Student: What is the target?

Tutor: A cyanobacterial MpsC domain-containing protein, possibly just one domain of it. The site combines helical residues, including Q11, T15, R19, E89 and I90, with loop residues such as A5, P7, G92 and Q120.

Student: I should give the sequences before we use those positions.

Target: MNSSALPTRGQLERTLSQRVQAFYRTQLGHQPSRVQCYIADGKITIVLEDSITKPEQLLMENGQEQLAEKVRSDLDKALHPQLSTMIQEIVGIKVVDIFSDATFDTGRSGTIVVLEEAPQLRESQPKRSREENAGVSDE

Starting nanobody, numbered sequentially: QVQLVESGGGLVQPGRSLRLSCAASGYIFDALWLAWYRQAPGKQRELVASIDGDGNGYYADSVKGRFTISRDNGKNTVYLQMNSLKPEDTAVYYCNVINSNYWGQGTQVTVSS

Modelled complex:
Amino acid sequence: MNSSALPTRGQLERTLSQRVQAFYRTQLGHQPSRVQCYIADGKITIVLEDSITKPEQLLMENGQEQLAEKVRSDLDKALHPQLSTMIQEIVGIKVVDIFSDATFDTGRSGTIVVLEEAPQLRESQPKRSREENAGVSDE
Amino acid sequence: QVQLVESGGGLVQPGRSLRLSCAASGYIFDALWLAWYRQAPGKQRELVASIDGDGNGYYADSVKGRFTISRDNGKNTVYLQMNSLKPEDTAVYYCNVINSNYWGQGTQVTVSS
Repeated sequence: MNSSALPTRGQLERTLSQRVQAFYRTQLGHQPSRVQCYIADGKITIVLEDSITKPEQLLMENGQEQLAEKVRSDLDKALHPQLSTMIQEIVGIKVVDIFSDATFDTGRSGTIVVLEEAPQLRESQPKRSREENAGVSDE
Repeated sequence: QVQLVESGGGLVQPGRSLRLSCAASGYIFDALWLAWYRQAPGKQRELVASIDGDGNGYYADSVKGRFTISRDNGKNTVYLQMNSLKPEDTAVYYCNVINSNYWGQGTQVTVSS
């Protein structure tokens, strides 16, 4: 059922992006410069820009690339339970899996969150063409 | 999990007003998309109104212009102001996180002459 009182995909994505940015600032003392969250069916893709912490960068600068990668992997594993809980509370749907990876060359991090089911969202417009859908706010 | 308790229901005459309250306890109240749902006897539960973390309200067509949702983050509370009540607004009203399927007891609203 498509209700005017449901959030649009874009509205829920914006809420997620704001809270994820705050989450990383609080947990790692380093705020990504940009957080983008995308909901597609029962999955959420989270992309962080400028996500590499100063200790990780120092390890990379001193030729300890494998250790920097291990630190990133271990940080992600340590943060996943709390991130999953926050996401479940925001979207109202159970997180059944979560995994992350990062690239040090560009300072990006990616996380995929798998939900038990797709969240109910307001369809942005009744028109079904991609061009028409792209022209309507997905807020 | 977030716990939500509804209150403020009652028996009122058509055309009158009621204000429902929903007290929430939860770590991230100000981030939550919160919603009011209602269920009349023998009917499916329907979404009535929702409010995002910035305080913007969204409404089902059947209540637009008559109902106003609001939140007070300092009190962890969401409100539903229901004006110009009609007999068809008679239902148990529930507060919930959007998309959640966990339901409390709700609060009964009865609009009857």

Tutor: Structures here are computed, and every verdict on binding is a prediction from a modelled interface, not a measurement. The starting nanobody, our first working design, has no reliable placement on the target.

Student: The first step swaps W to F at position 33 in CDR1 and Y to D at position 59 in CDR2. What happens?

Tutor: Predicted binding is essentially unchanged. Neither the smaller ring nor the added acid settles the nanobody in place, so neither is kept.

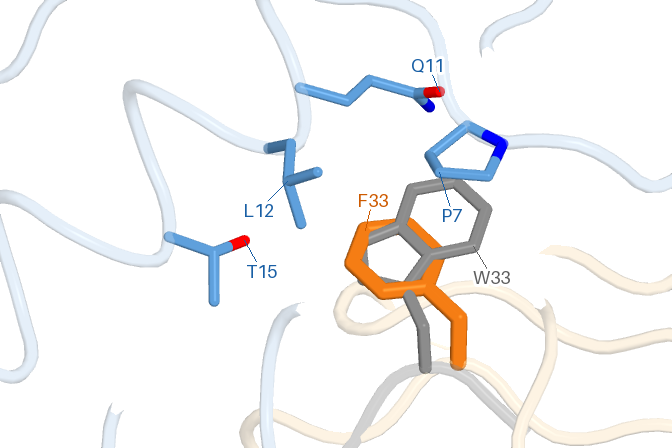
W to F at position 33 near target P7, Q11, L12 and T15, with the old side chain gray, the new one orange and target residues blue. These views use one predicted model apiece and draw its polar contacts as dashes; the text follows the consensus of the predictions, so the two can differ.

Student: What about N to G at position 99 and S to D at position 100, both in CDR3?

Tutor: The pair underperforms in silico. Glycine adds flexibility and aspartate adds charge, but placement stays uncertain, so contacts cannot explain the decline.

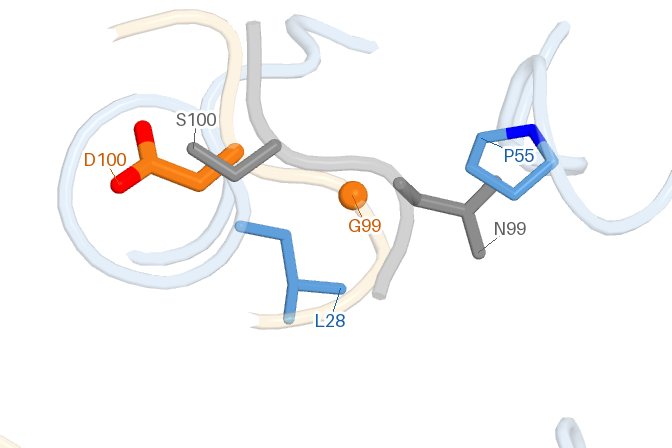
N to G at position 99 and S to D at position 100 near target L28 and P55, with the old binder overlaid on the new pose.

Student: And Y to T at position 59 with N to D at position 99?

Tutor: Predicted binding is reduced. A ring is lost and an amide becomes an acid, again without a trustworthy pose to interpret.

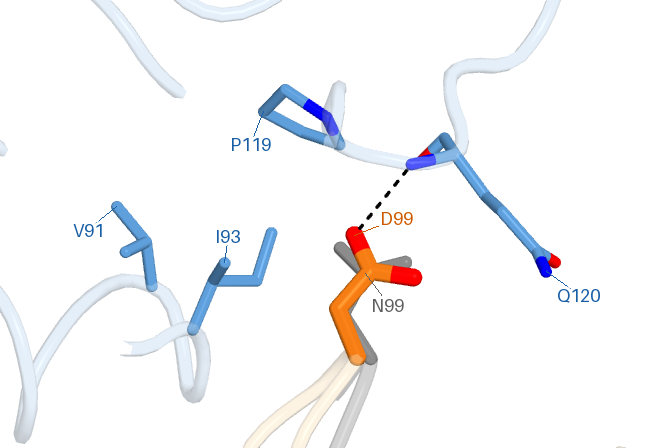
N to D at position 99 near target V91, I93, P119 and Q120.

Student: Next is D to K at position 30 in CDR1, with S to E at position 50 in CDR2.

Tutor: The modelled interface deteriorates. One swap reverses a charge and the other introduces one, but the uncertain placement leaves the cause open.

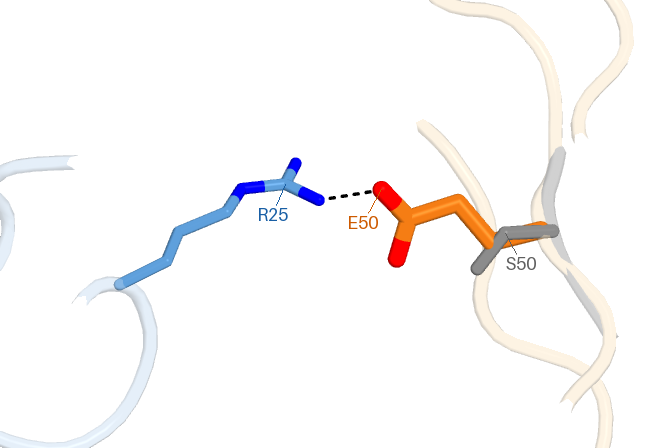
S to E at position 50 near target R25, with the old binder overlaid on the new pose.

Student: What does Y to W at position 59 do alone?

Tutor: It leaves predicted binding about the same. A backbone hydrogen bond appears between binder W59 and target S4, though such a bond needs no particular side chain. We still work from the starting sequence.

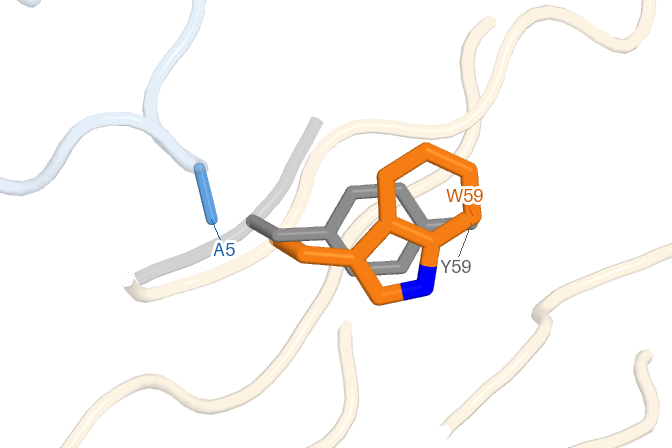
Y to W at position 59 near target A5.

Student: How about L to I at position 32 in CDR1 and D to M at position 54 in CDR2?

Tutor: This version outperforms the start in silico and becomes the working design. Binder I32 grazes target E89, while M54 finds no consistent partner. Reshaping CDR1 or removing an acid might help the nanobody settle, but these sparse contacts cannot say which.

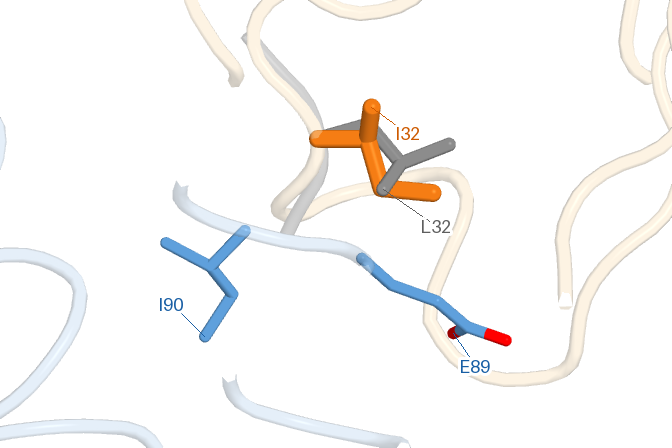
L to I at position 32 near target E89 and I90.

Student: Then F to D at position 29, in CDR1?

Tutor: Predicted binding is improved, and the swap stays. The phenylalanine had no lasting contact, whereas the aspartate forms a salt bridge with target R19. Binder A31 now rests against target I90 and binder N99 against target G92, while binder V2 and I28 lose their packing. This single swap suggests that pairing an acid with the arginine helps position the loop.

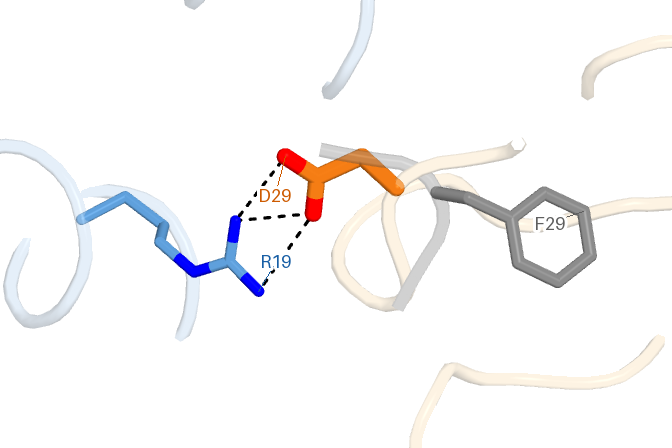
F to D at position 29 near target R19.

Student: What follows from D to Q at position 30 and S to N at position 100?

Tutor: The modelled interface deteriorates. Binder D30 also had a salt bridge to target R19, which neutral glutamine gives up. Position 100 still just brushes target G92, and the packing gained by binder A31 and N99 disappears. The lost charge is a plausible cause, though it is not isolated.

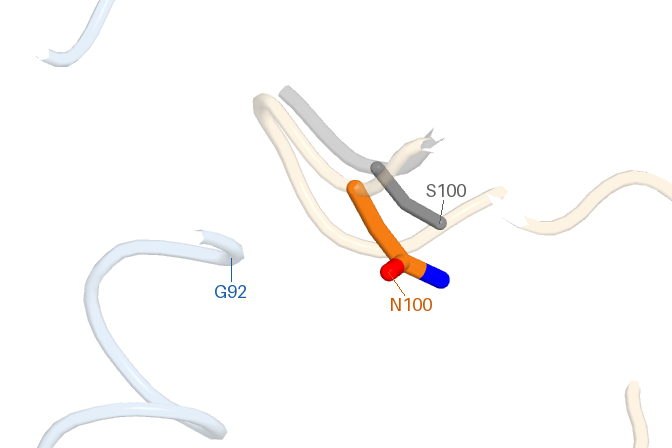
S to N at position 100 near target G92.

Student: Suppose we take D to M at position 29 and S to R at position 100.

Tutor: Predicted binding is sharply reduced. Methionine cannot form the salt bridge to target R19, and the long arginine loses serine's light touch on target G92. The pose shifts, separating binder A31 from target I90 and breaking the hydrogen bond from binder N101 to target E117. Either swap could contribute.

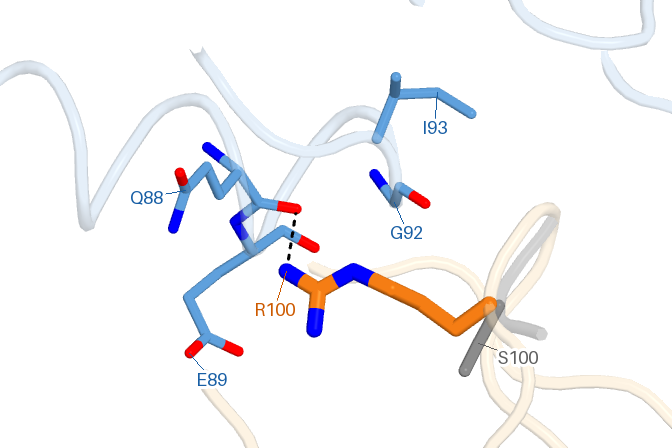
S to R at position 100 near target Q88, E89, G92 and I93.

Student: And Y to R at position 27 with I to A at position 32, both in CDR1?

Tutor: The modelled interface improves, so both enter the working design. Position 27 has no stable contact before or after. Where I32 pressed against target E89, alanine only skims E89 and I90. Binder D29 gains packing with target R19 and a backbone hydrogen bond to E89, despite their like charges, while binder D30 loses its salt bridge. Perhaps the smaller residue lets the loop sit closer, though R27 may also matter.

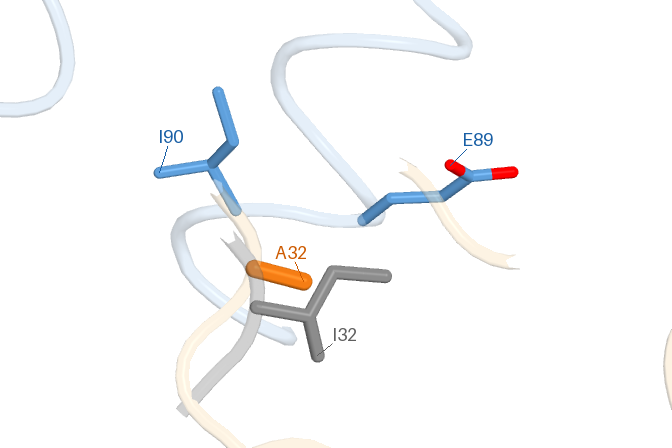
I to A at position 32 near target E89 and I90.

Student: What about Y to F at position 58 in CDR2, with S to T at position 100?

Tutor: That pair underperforms badly in silico. Phenylalanine still lies against target A5 and Q11 but lacks tyrosine's hydroxyl, and the hydrogen bond to Q11 goes. Branched threonine presses more closely on target G92, and binder N101 loses its bond to target E117. New contacts from binder D29 and Y59 do not compensate. The missing hydroxyl and added CDR3 bulk are both suspects.

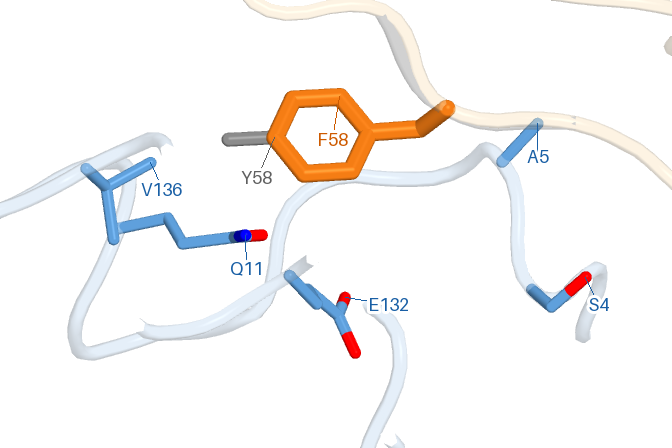
Y to F at position 58 near target S4, A5, Q11, E132 and V136, with the old binder overlaid on the new pose.

Student: Next, V to I at position 97 and S to G at position 100, both in CDR3.

Tutor: Predicted binding is improved, and both carry forward. Valine only grazed target E89 and G92, while the larger isoleucine nestles against both. Glycine keeps a faint contact with G92, and binder A32 settles against E89. Closer packing may explain the gain, possibly eased by glycine's flexibility. The bond from binder N101 to target E117 is lost here too, so it seems dispensable.

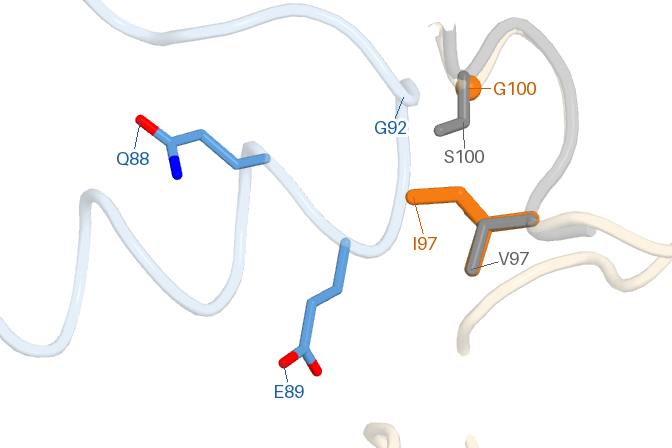
V to I at position 97 and S to G at position 100 near target Q88, E89 and G92.

Student: How do D to R at position 29 and S to G at position 50 fare?

Tutor: The modelled interface deteriorates severely. Position 29 loses its hold on target R19 and E89, as might be expected when one arginine faces another. Glycine drops serine's hydrogen bond to the backbone of target A5. Binder A31 and A32 lose packing and binder W33 loses its hydrogen bond to target T15, although binder I98 reaches target L6. Both swaps remove polar contacts, so the blame cannot be divided.

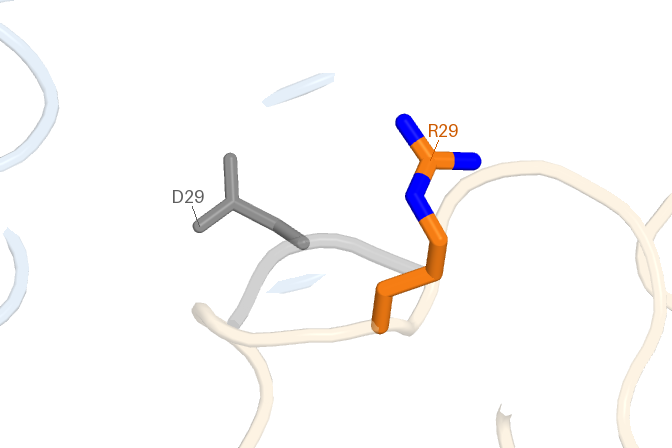
D to R at position 29, with the old binder overlaid on the new pose and no target residue close enough to draw.

Student: And D to S at position 29 with G to N at position 100?

Tutor: They underperform in silico. Serine still touches target E89 but loses the backbone bond to it and the salt bridge to target R19. Asparagine, like glycine, only brushes target G92. Binder D30 takes over the salt bridge and binder N101 regains its bond, yet binder A32, W33 and I97 all lose contacts. An acid at 30 may be an incomplete substitute for one at 29.

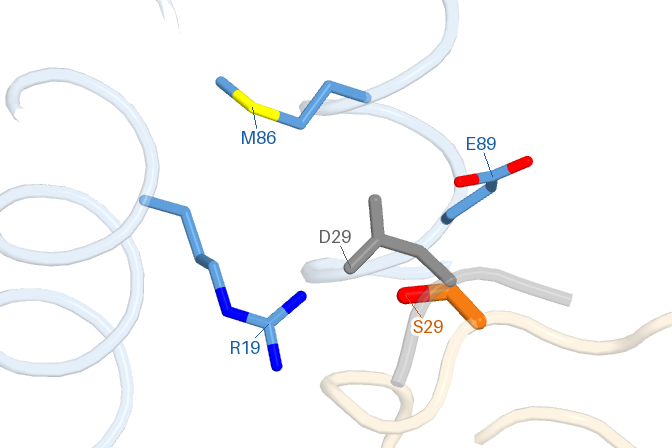
D to S at position 29 near target R19, M86 and E89.

Student: What does N to T at position 99 do by itself?

Tutor: Predicted binding is greatly reduced. Asparagine hydrogen-bonded to the target backbone at V91 and Q120 and lay against G92, P119 and Q120. Threonine keeps the V91 bond and touches V91 and P119, but loses Q120 and G92. CDR1 contacts rearrange, and binder Y58 loses its bond to target Q11. The longer amide probably ties together two target segments that threonine cannot span.

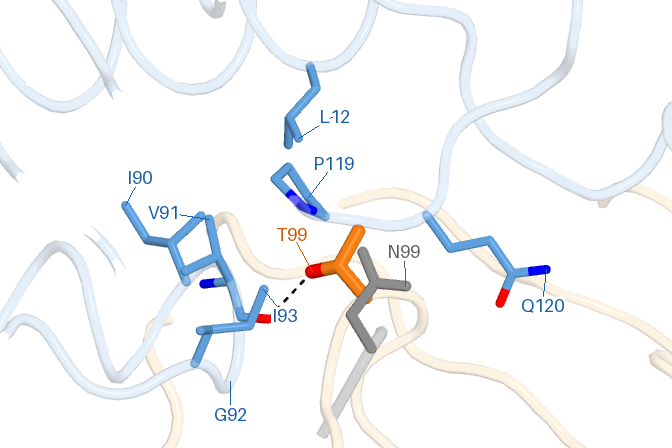
N to T at position 99 near target V91, G92, P119 and Q120.

Student: What about D to N at position 29 and Y to S at position 58?

Tutor: The modelled interface deteriorates. Asparagine hydrogen-bonds to target R19 and E89 but lacks the charge for a salt bridge, which passes to binder D30. Serine still touches target A5 but no longer bonds to Q11. Binder A32, W33 and I97 again lose contacts. The pair suggests that polarity alone may not replace aspartate's charge or tyrosine's reach.

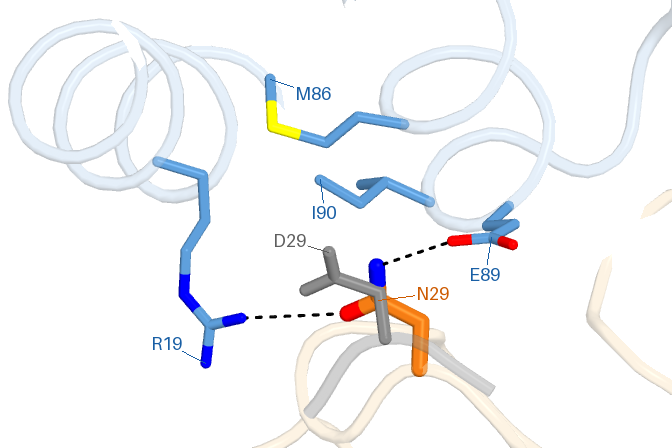
D to N at position 29 near target R19, M86, E89 and I90.

Student: And D to R at position 29 with N to L at position 99?

Tutor: Predicted binding is drastically reduced, and the nanobody no longer has a reliable placement. Arginine removes the acid that paired with target R19, and leucine's side chain cannot make asparagine's hydrogen bonds to target V91 and Q120. Losing both anchors is the likely reason.

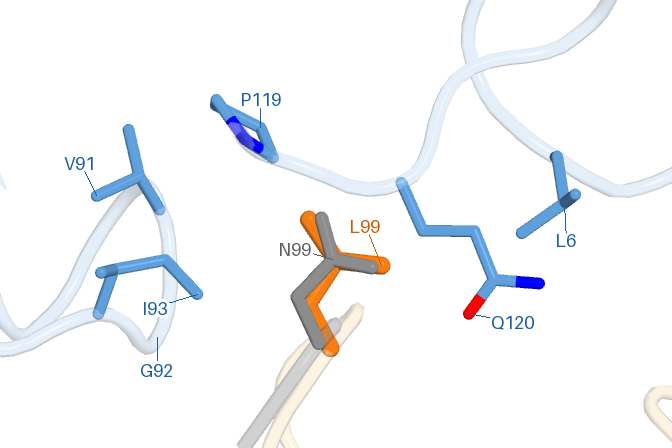
N to L at position 99 near target V91, G92, P119 and Q120.

Student: Which design comes out best overall?

Tutor: The working design from step 12, carrying R27, D29, A32, M54, I97 and G100. It far outperforms the start in silico, with a confidently predicted interface.

Final nanobody: QVQLVESGGGLVQPGRSLRLSCAASGRIDDAAWLAWYRQAPGKQRELVASIDGMGNGYYADSVKGRFTISRDNGKNTVYLQMNSLKPEDTAVYYCNIINGNYWGQGTQVTVSS

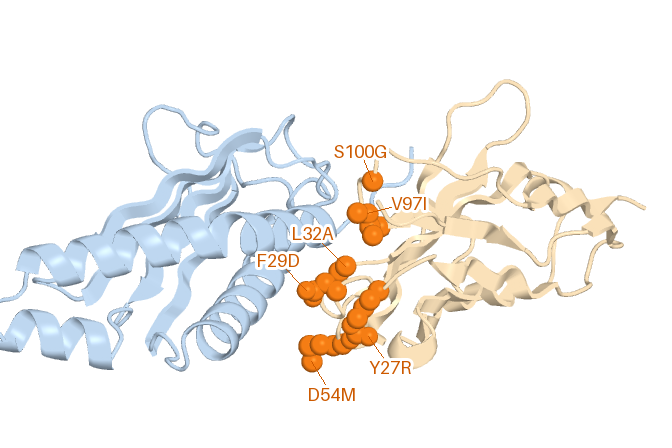
The whole final complex, with the target pale blue, the binder pale orange and side chains that differ from the start as orange spheres.

Student: So what does this target want from a binder?

Tutor: The predictions favor aspartate at binder position 29, paired with target R19, and asparagine at 99, bonding to the backbone of target V91 and Q120. Single swaps support both.

The other preferences rest on paired swaps or modelled contacts. Small binder A31 and A32, with hydrophobic I97, fit against the target's E89, I90 and G92. Binder W33 and I98 cover target P7, with W33 also bonding to T15. Hydroxyls on binder S50 and Y58 engage target A5 and Q11, while framework L47 meets target A5 and L6 and framework D61 bonds to target S4. Binder R27 and M54 have no clear interface role.

The predictions argue against a neutral or positive residue at 29, replacing the amide at 99 and, more tentatively, losing the hydrogen bonds at 50 and 58 or putting anything larger than serine at 100.